# Editing a nanobody against a VapC toxin

The target was a type II toxin-antitoxin VapC family toxin from Ferrovibrio sp., and the binder was a nanobody, numbered sequentially along its chain.

Target: MIVLDTDLSATLMQPDLDTPVWRWLLLQTESELHTTCITVAEMLHGALLLPAGARRERMLAALAGCFGEGFGGRVLPFDAAAAVEYADIIVWRRHIEWPIRSRDAQIAAIARVHGATLATRYAADYGECGIRVINPWELM

Starting design: EVQLVESGGGLVQTGDSLRLSCAASGSSRAIFADAWFRQAPGKQRELVARVNIEGDADYADFAKVRFTISRDTAKQTVYLQMSSLRPEDTAVYYCAVFTFMRDYWGQGTQVTVSS

In silico complex, binder last:
């Protein structure tokens, strides 16, 4: 079970066609790849900031295709169980003088609830979160 | 499953134009990008042009002025208009379609540009 962060989830929709990351994504089993409602919110927010017009409508349609058709039911919620893990992550990271951004802690908490591996470009930012983290940009 | 068939290649003279076509058929998976790649003898495959989900086109440096990618959604066909062709453009040209976690490739069409 792999949880993608926002940047990696976005790569599926606008692939950089000659990169190791795209090749890594193609090697994964679709049923193993998950995203989060945090990522859905971030990507929808970005699309809704675009000026009204054809470009915005194409991006909104692409997001609907990605989250509905592509991921299907593999969009993980930030629920009560995740909220407990989030609080633990935030407190621990602050205790060791290495504070984590709220949205990053929310994604890490979701991954922790499911015992999932987090895939992210920013793997170094997720230390001491009680999760396994990989950086597909560095695997090649 | 998407099937891709390229056409429009052939032997032409330096300075000529060609239009390559790529017809898609099969699966209705959402398409996130359409692209043309090329591979010259003894070289690695390289991107020529891409149309992303937003409808924006990107080009390799060698193609920016001379080549145009376009999509006809009604015909499920992607075109590469090539102008001012040079011997260096001699290659097998491949179309590709990129979907959620899958890419699909045509068999390629040969373009040969003589002096």
């Amino acid at each position: 079970m792999i949880v993608l962060d926002t940047d990696l989830s976005a790569t599926l929709m606008q692939p950089d066609l000659d990169t190791p990351v795209w090749r890594w994504l193609l090697l994964q089993t679709e049923s193993e790849l998950h995203t989060t409602c945090i990522t859905v919110a971030e990507m929808l927010h970005g699309a809704l900031l675009l000026p009204a017009g054809a470009r915005r409508e194409r991006m909104l349609a692409a997001l609907a295709g990605c989250f509905g058709e592509g991921f299907g039911g593999r969009v993980l919620p930030f629920d009560a169980a995740a909220a407990v893990e989030y609080a633990d992550i935030i407190v621990w990271r602050r205790h060791i003088e290495w504070p984590i951004r709220s949205r990053d802690a929310q994604i890490a908490a979701i991954a922790r609830v499911h015992g999932a591996t987090l895939a992210t470009r920013y793997a170094a930012d997720y230390g001491e979160c009680g999760i396994r983290v990989i950086n597909p940009w560095e695997l090649m | 499953e998407v099937q891709l068939v390229e056409s429009g290649g052939g032997l032409v003279q330096t300075g000529d134009s060609l239009r390559l076509s790529c017809a898609a058929s099969g699966s209705s998976r959402a398409i996130f990008a359409d692209a043309w790649f090329r591979q010259a003898p003894g070289k690695q495959r390289e991107l020529v042009a891409r149309v992303n989900i937003e409808g924006d086109a990107d080009y390799a440096d060698f193609a920016k002025v001379r080549f145009t990618i376009s999509r006809d959604t009604a015909k499920q066909t992607v075109y590469l208009q090539m102008s001012s062709l040079r011997p260096e453009d001699t290659a097998v040209y491949y179309c590709a379609v990129f979907t959620f976690m899958r890419d699909y490739w045509g068999q390629g069409t040969q373009v040969t540009v003589s002096s």

The starting design met a largely helical surface. Its CDR1 rested F32 against target L12, M13 and C66, CDR2 faced target R55 through A62, and CDR3 set F100 among target L12, C66, G70 and F71.

All structures and binding changes here were computed, not measured. Each mutant was built from, and compared with, the best design so far, called the parent. Edits always name binder residues.

## 1. I53Y and F100H

I53 in CDR2 touched target A62, while F100 in CDR3 lay against target L12, E30, C66, G70 and F71. Predicted binding after the edits was weaker, and the parent stayed. The mutant had no reliable placement. Polar histidine may have suited F100's mostly nonpolar site poorly, though tyrosine could also have contributed.

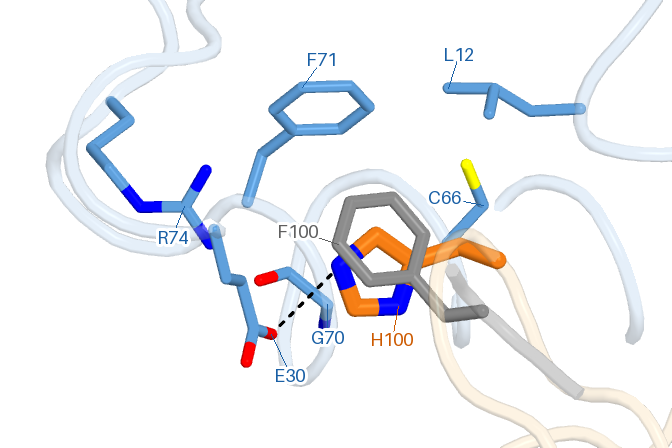
F100H near target L12, C66 and F71, with the old side chain gray, the new one orange and target residues blue. Here and below, any dashes link polar atoms that lie close in one sampled model; only those that persist from model to model count as bonds in the text.

## 2. F32L and M101T

F32 in CDR1 contacted target L12, M13 and C66, and M101 in CDR3 reached target Q28, E30 and L33. Compared with the parent, the pair produced looser modelled binding and was dropped. Its position was uncertain, leaving only the guess that smaller side chains covered too little surface.

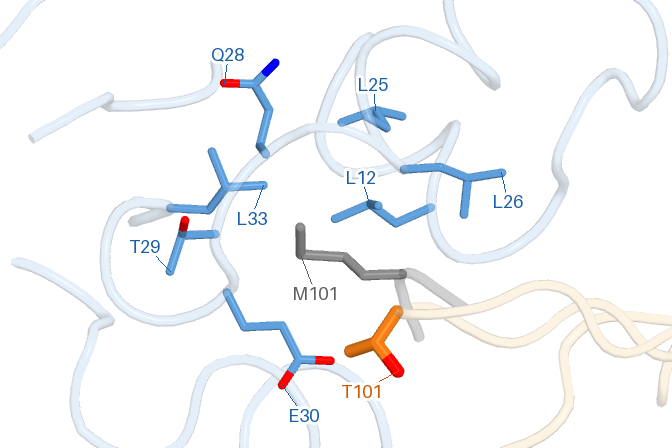
M101T, laid onto the parent's pose, near target Q28, E30 and L33.

## 3. F98T and F100M

F98 in CDR3 leaned on target L17 and W22, while F100 occupied its site by target L12 and F71. The predicted outcome was a decline, so neither edit was kept. No trustworthy pose emerged. Removing both rings plausibly cost CDR3 its broad hydrophobic face.

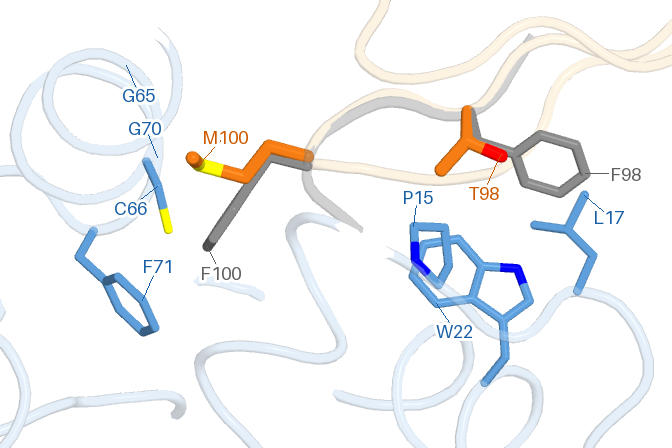
F98T and F100M, laid onto the parent's pose, near target L17, W22 and F71.

## 4. R29F and I53W

R29 in CDR1 formed a salt bridge with target E30, and I53 touched target A62. Against the parent, predicted binding came out worse, and the mutant was set aside. It could not be placed with confidence. Phenylalanine could not replace the charge pairing, and tryptophan may have been too bulky.

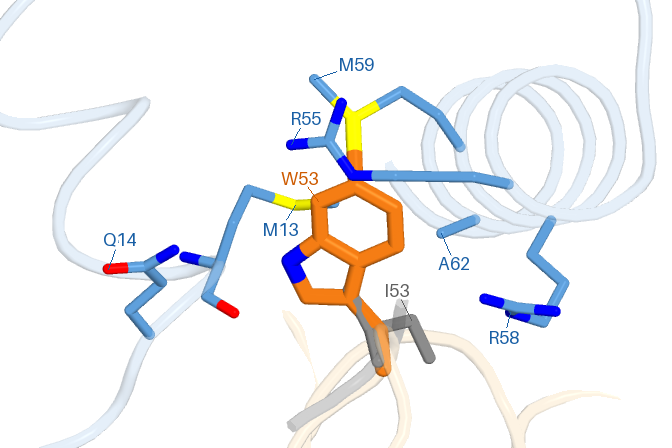
I53W near target M13, M59 and A62.

## 5. A30S and D56Y

A30 in CDR1 grazed target E69, and D56 in CDR2 paired with target R55. The edits were expected to make an inferior binder, and the parent remained. The pose was unresolved. Losing the acid opposite the arginine was a possible cause, though serine's effect could not be separated.

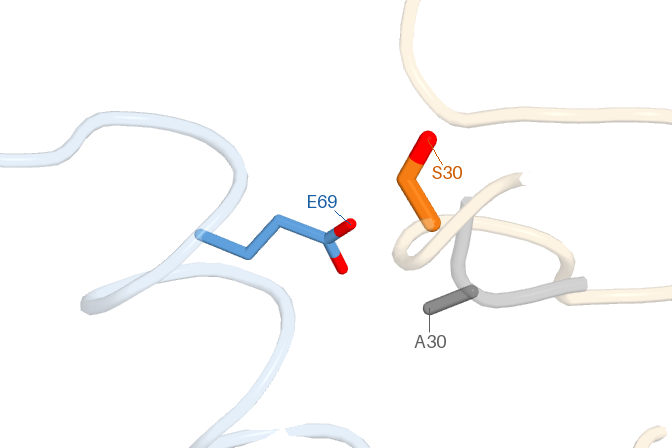
A30S, laid onto the parent's pose, beside target E69.

## 6. F98P and F100L

F98 met target L17 and W22, and F100 met the patch around target L12 and F71. The computed binding verdict was unfavorable, and both edits were discarded. Again there was no dependable pose. Ring loss may have mattered, as may proline's constraint on the backbone.

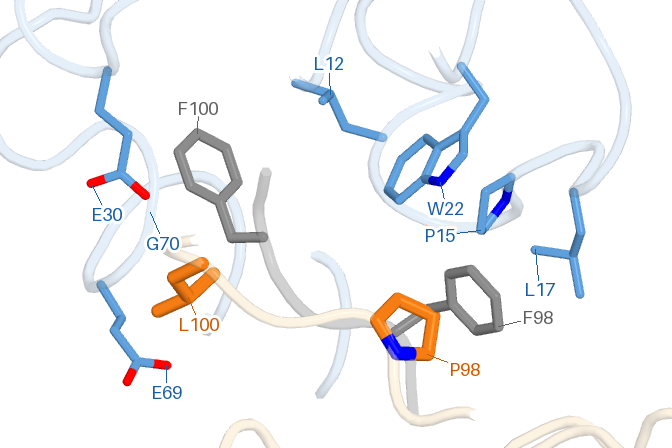
F98P and F100L, laid onto the parent's pose, near target L12, L17 and W22.

## 7. E54L and F98Y

E54 in CDR2 had a salt bridge to target R55, a hydrogen bond to Q14, a backbone hydrogen bond to R58 and contact with M59. F98 touched target L17 and W22. Predicted binding was stronger, and this mutant became the parent.

L54 lay against target R55 and M59 and kept the backbone bond, while Y98 added target P15. Nonpolar contact with methionine and arginine's carbon chain may have offset the lost polar bonds, but either edit could have supplied the gain.

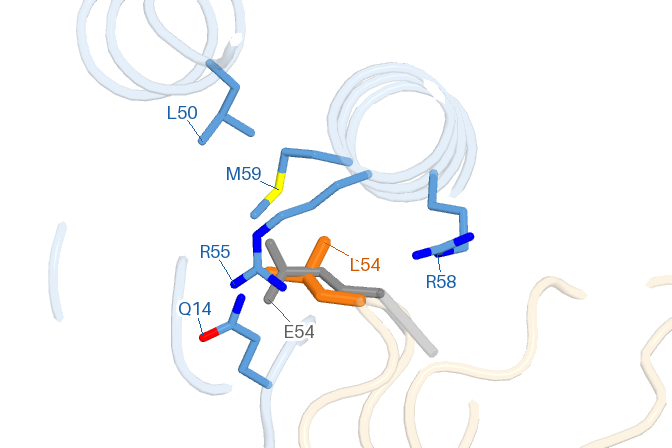
E54L near target Q14, R55, R58 and M59.

## 8. F32L and L54V

F32 now touched target L12, M13, A62 and C66, and L54 rested on target R55 and M59. The pair gave roughly equivalent modelled binding and was not adopted. L32 retained only target C66, V54 lacked the backbone bond to target R58, and binder M101 left target Q28. The contacts did not explain why these losses cost so little.

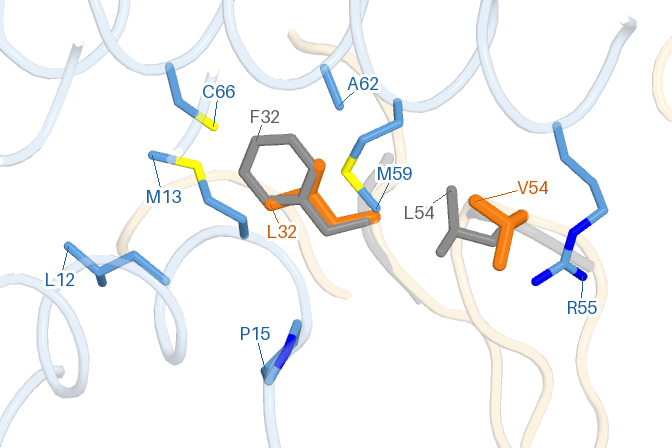
F32L and L54V near target M13, R55, M59 and C66.

## 9. I53L and D103S

I53 contacted target A62, while D103 in CDR3 brushed target W22 and L26. The prediction showed essentially no change, so the parent stood. L53 extended to target M13 and M59, and S103 made no lasting contact. Binder F32 and W105 gained contacts while R50 and Y98 lost some, so the changes perhaps cancelled.

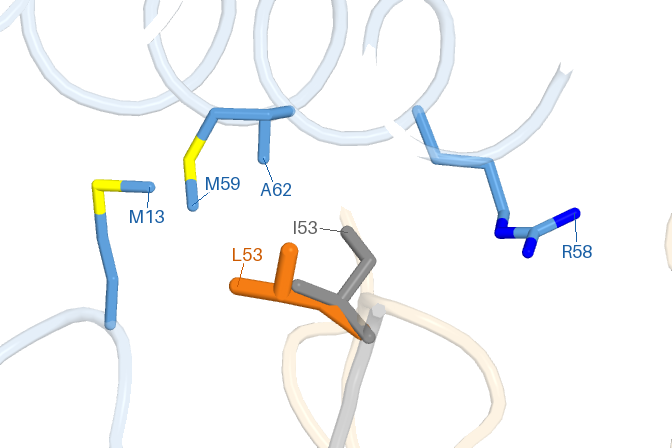
I53L near target M13, M59 and A62.

## 10. I53V and M101N

I53 sat against target A62, and M101 against target Q28, E30 and L33. Predicted binding came out better than the parent's, and both edits were carried forward.

V53 still touched target A62. N101 hydrogen-bonded to the backbone of target L25 and Q28, and binder D103 settled against target L26, although binder R102 lost a salt bridge to target E30. The amide's fit to exposed backbone was a plausible source of the gain, but was not tested alone.

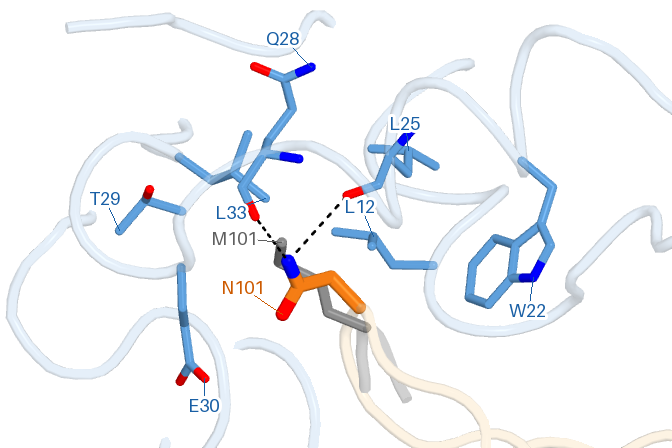
M101N near target L25, Q28, E30 and L33.

## 11. F32L and Y98L

F32 contacted target M13, A62 and C66, and Y98 covered target P15, L17 and W22. The mutant was expected to be far inferior to the parent and was dropped. No credible pose was found. Since F32L had been tolerated in mutant 8, suspicion fell on losing the ring at 98, or both rings together.

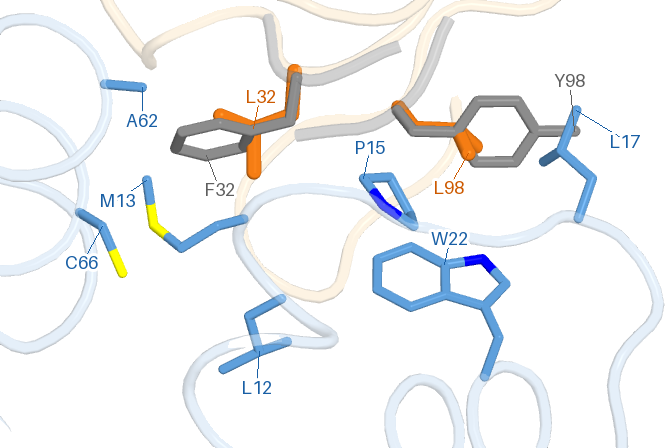
F32L and Y98L near target M13, P15, W22 and C66.

## 12. A30I and D103L

A30 made a backbone hydrogen bond to target E69, and D103 touched target L26. The computed verdict was favorable, making this the new parent.

I30 kept that bond and added target G65, whose lack of a side chain presumably left room. L103 met target L17, and binder R29 gained a salt bridge to target E69, though binder R50, F100 and N101 shed some contacts. Added hydrophobic coverage and the new charge pair may both have helped.

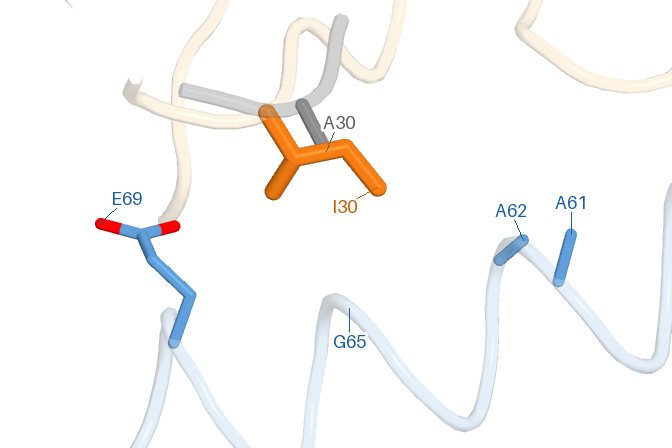
A30I near target G65 and E69.

## 13. V53F and G55L

V53 touched target A62, and neighboring G55 only skimmed target R58. The pair produced tighter predicted binding and was kept.

F53 spread across target M13, Q14, M59 and A62, and L55 lay against target R58. The extra buried surface probably outweighed the losses, including binder L54's backbone bond. A ring therefore fitted at 53, so the earlier tyrosine and tryptophan results might have reflected their polar groups, greater size or accompanying edits.

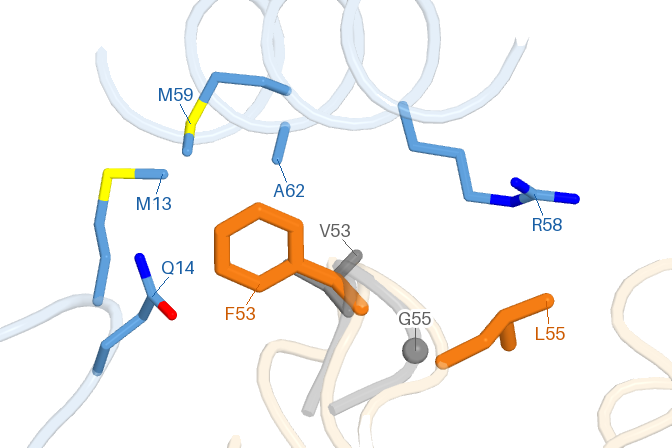
V53F and G55L near target M13, R58, M59 and A62.

## 14. F32Y and N101W

F32 rested on target L12, M13 and C66, while N101 bonded to the backbone of target L25 and Q28. Modelled binding was weaker, and the parent was retained.

Y32 hydrogen-bonded to the backbone of target A62 and C66. W101 reached target L12, L33 and F71 and bonded to E30 and G70. However, asparagine's bonds vanished, and binder R29 and I30 lost bonds to target E69. The larger side chains may have displaced CDR1.

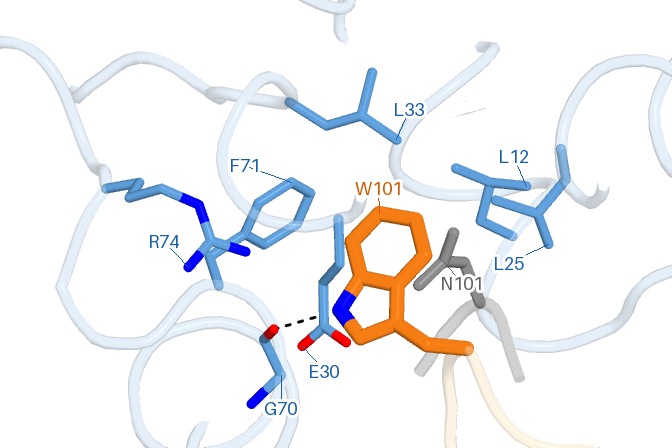
N101W near target L12, E30, G70 and F71.

## 15. R29Y and F32G

R29 formed salt bridges with target E30 and E69, and F32 contacted target L12, M13 and C66. The predicted outcome was a steep decline, and neither edit was kept.

Y29 touched target E69 without charge pairing, G32 scarcely reached the surface, and binder I30 lost target G65 and E69. CDR1 had apparently surrendered both electrostatic and hydrophobic support, which small gains elsewhere did not replace.

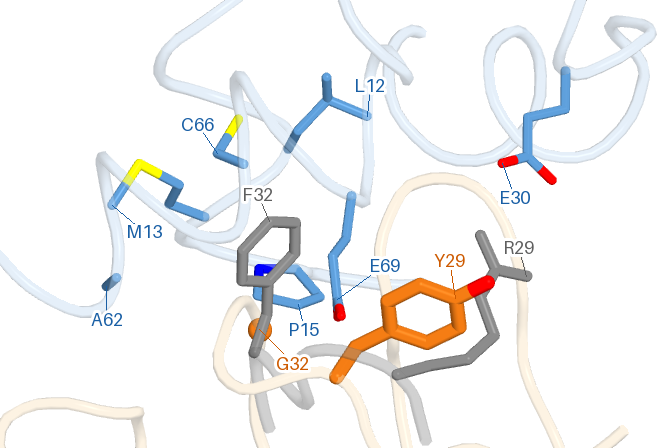
R29Y and F32G near target M13, E30, C66 and E69.

## What the predictions favored

Mutant 13 was the best design, with a confidently modelled interface and far stronger predicted binding than the start. It carried A30I, I53F, E54L, G55L, F98Y, M101N and D103L.

Final design: EVQLVESGGGLVQTGDSLRLSCAASGSSRIIFADAWFRQAPGKQRELVARVNFLLDADYADFAKVRFTISRDTAKQTVYLQMSSLRPEDTAVYYCAVYTFNRLYWGQGTQVTVSS

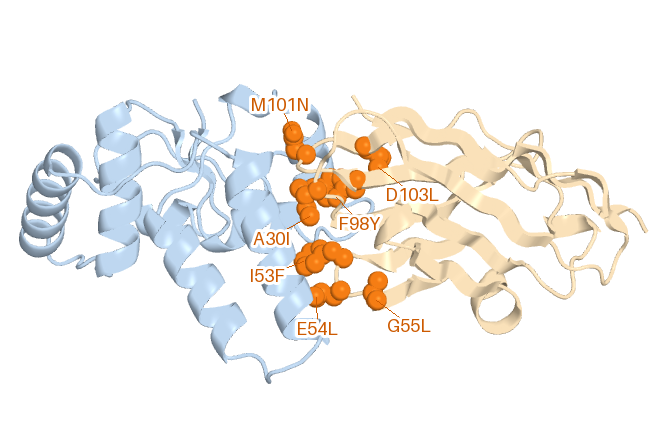
The final complex, with the target pale blue, the binder pale orange and side chains differing from the start as orange spheres.

Because edits came in pairs, individual preferences remained inferences. The predictions favored a hydrophobic center, with binder F32 on target L12, M13 and C66, F100 by target G70 and F71, and Y98 against target P15 and W22. They also favored nonpolar coverage around it: F53 over target M59 and A62, leucines at 54 and 55 along target R55 and R58, I30 against target G65, and L103 by target W22.

At the edges, the favored design matched polar groups. Binder R29 paired with target E30 and E69, D56 with target R55, and R50 and N101 bonded to target backbone.

The changes to avoid were those found in mutants predicted to bind more weakly: removing the ring at 98, replacing F100, cutting F32 down to glycine, trading R29 or D56 for uncharged aromatics, and enlarging positions 32 and 101 together.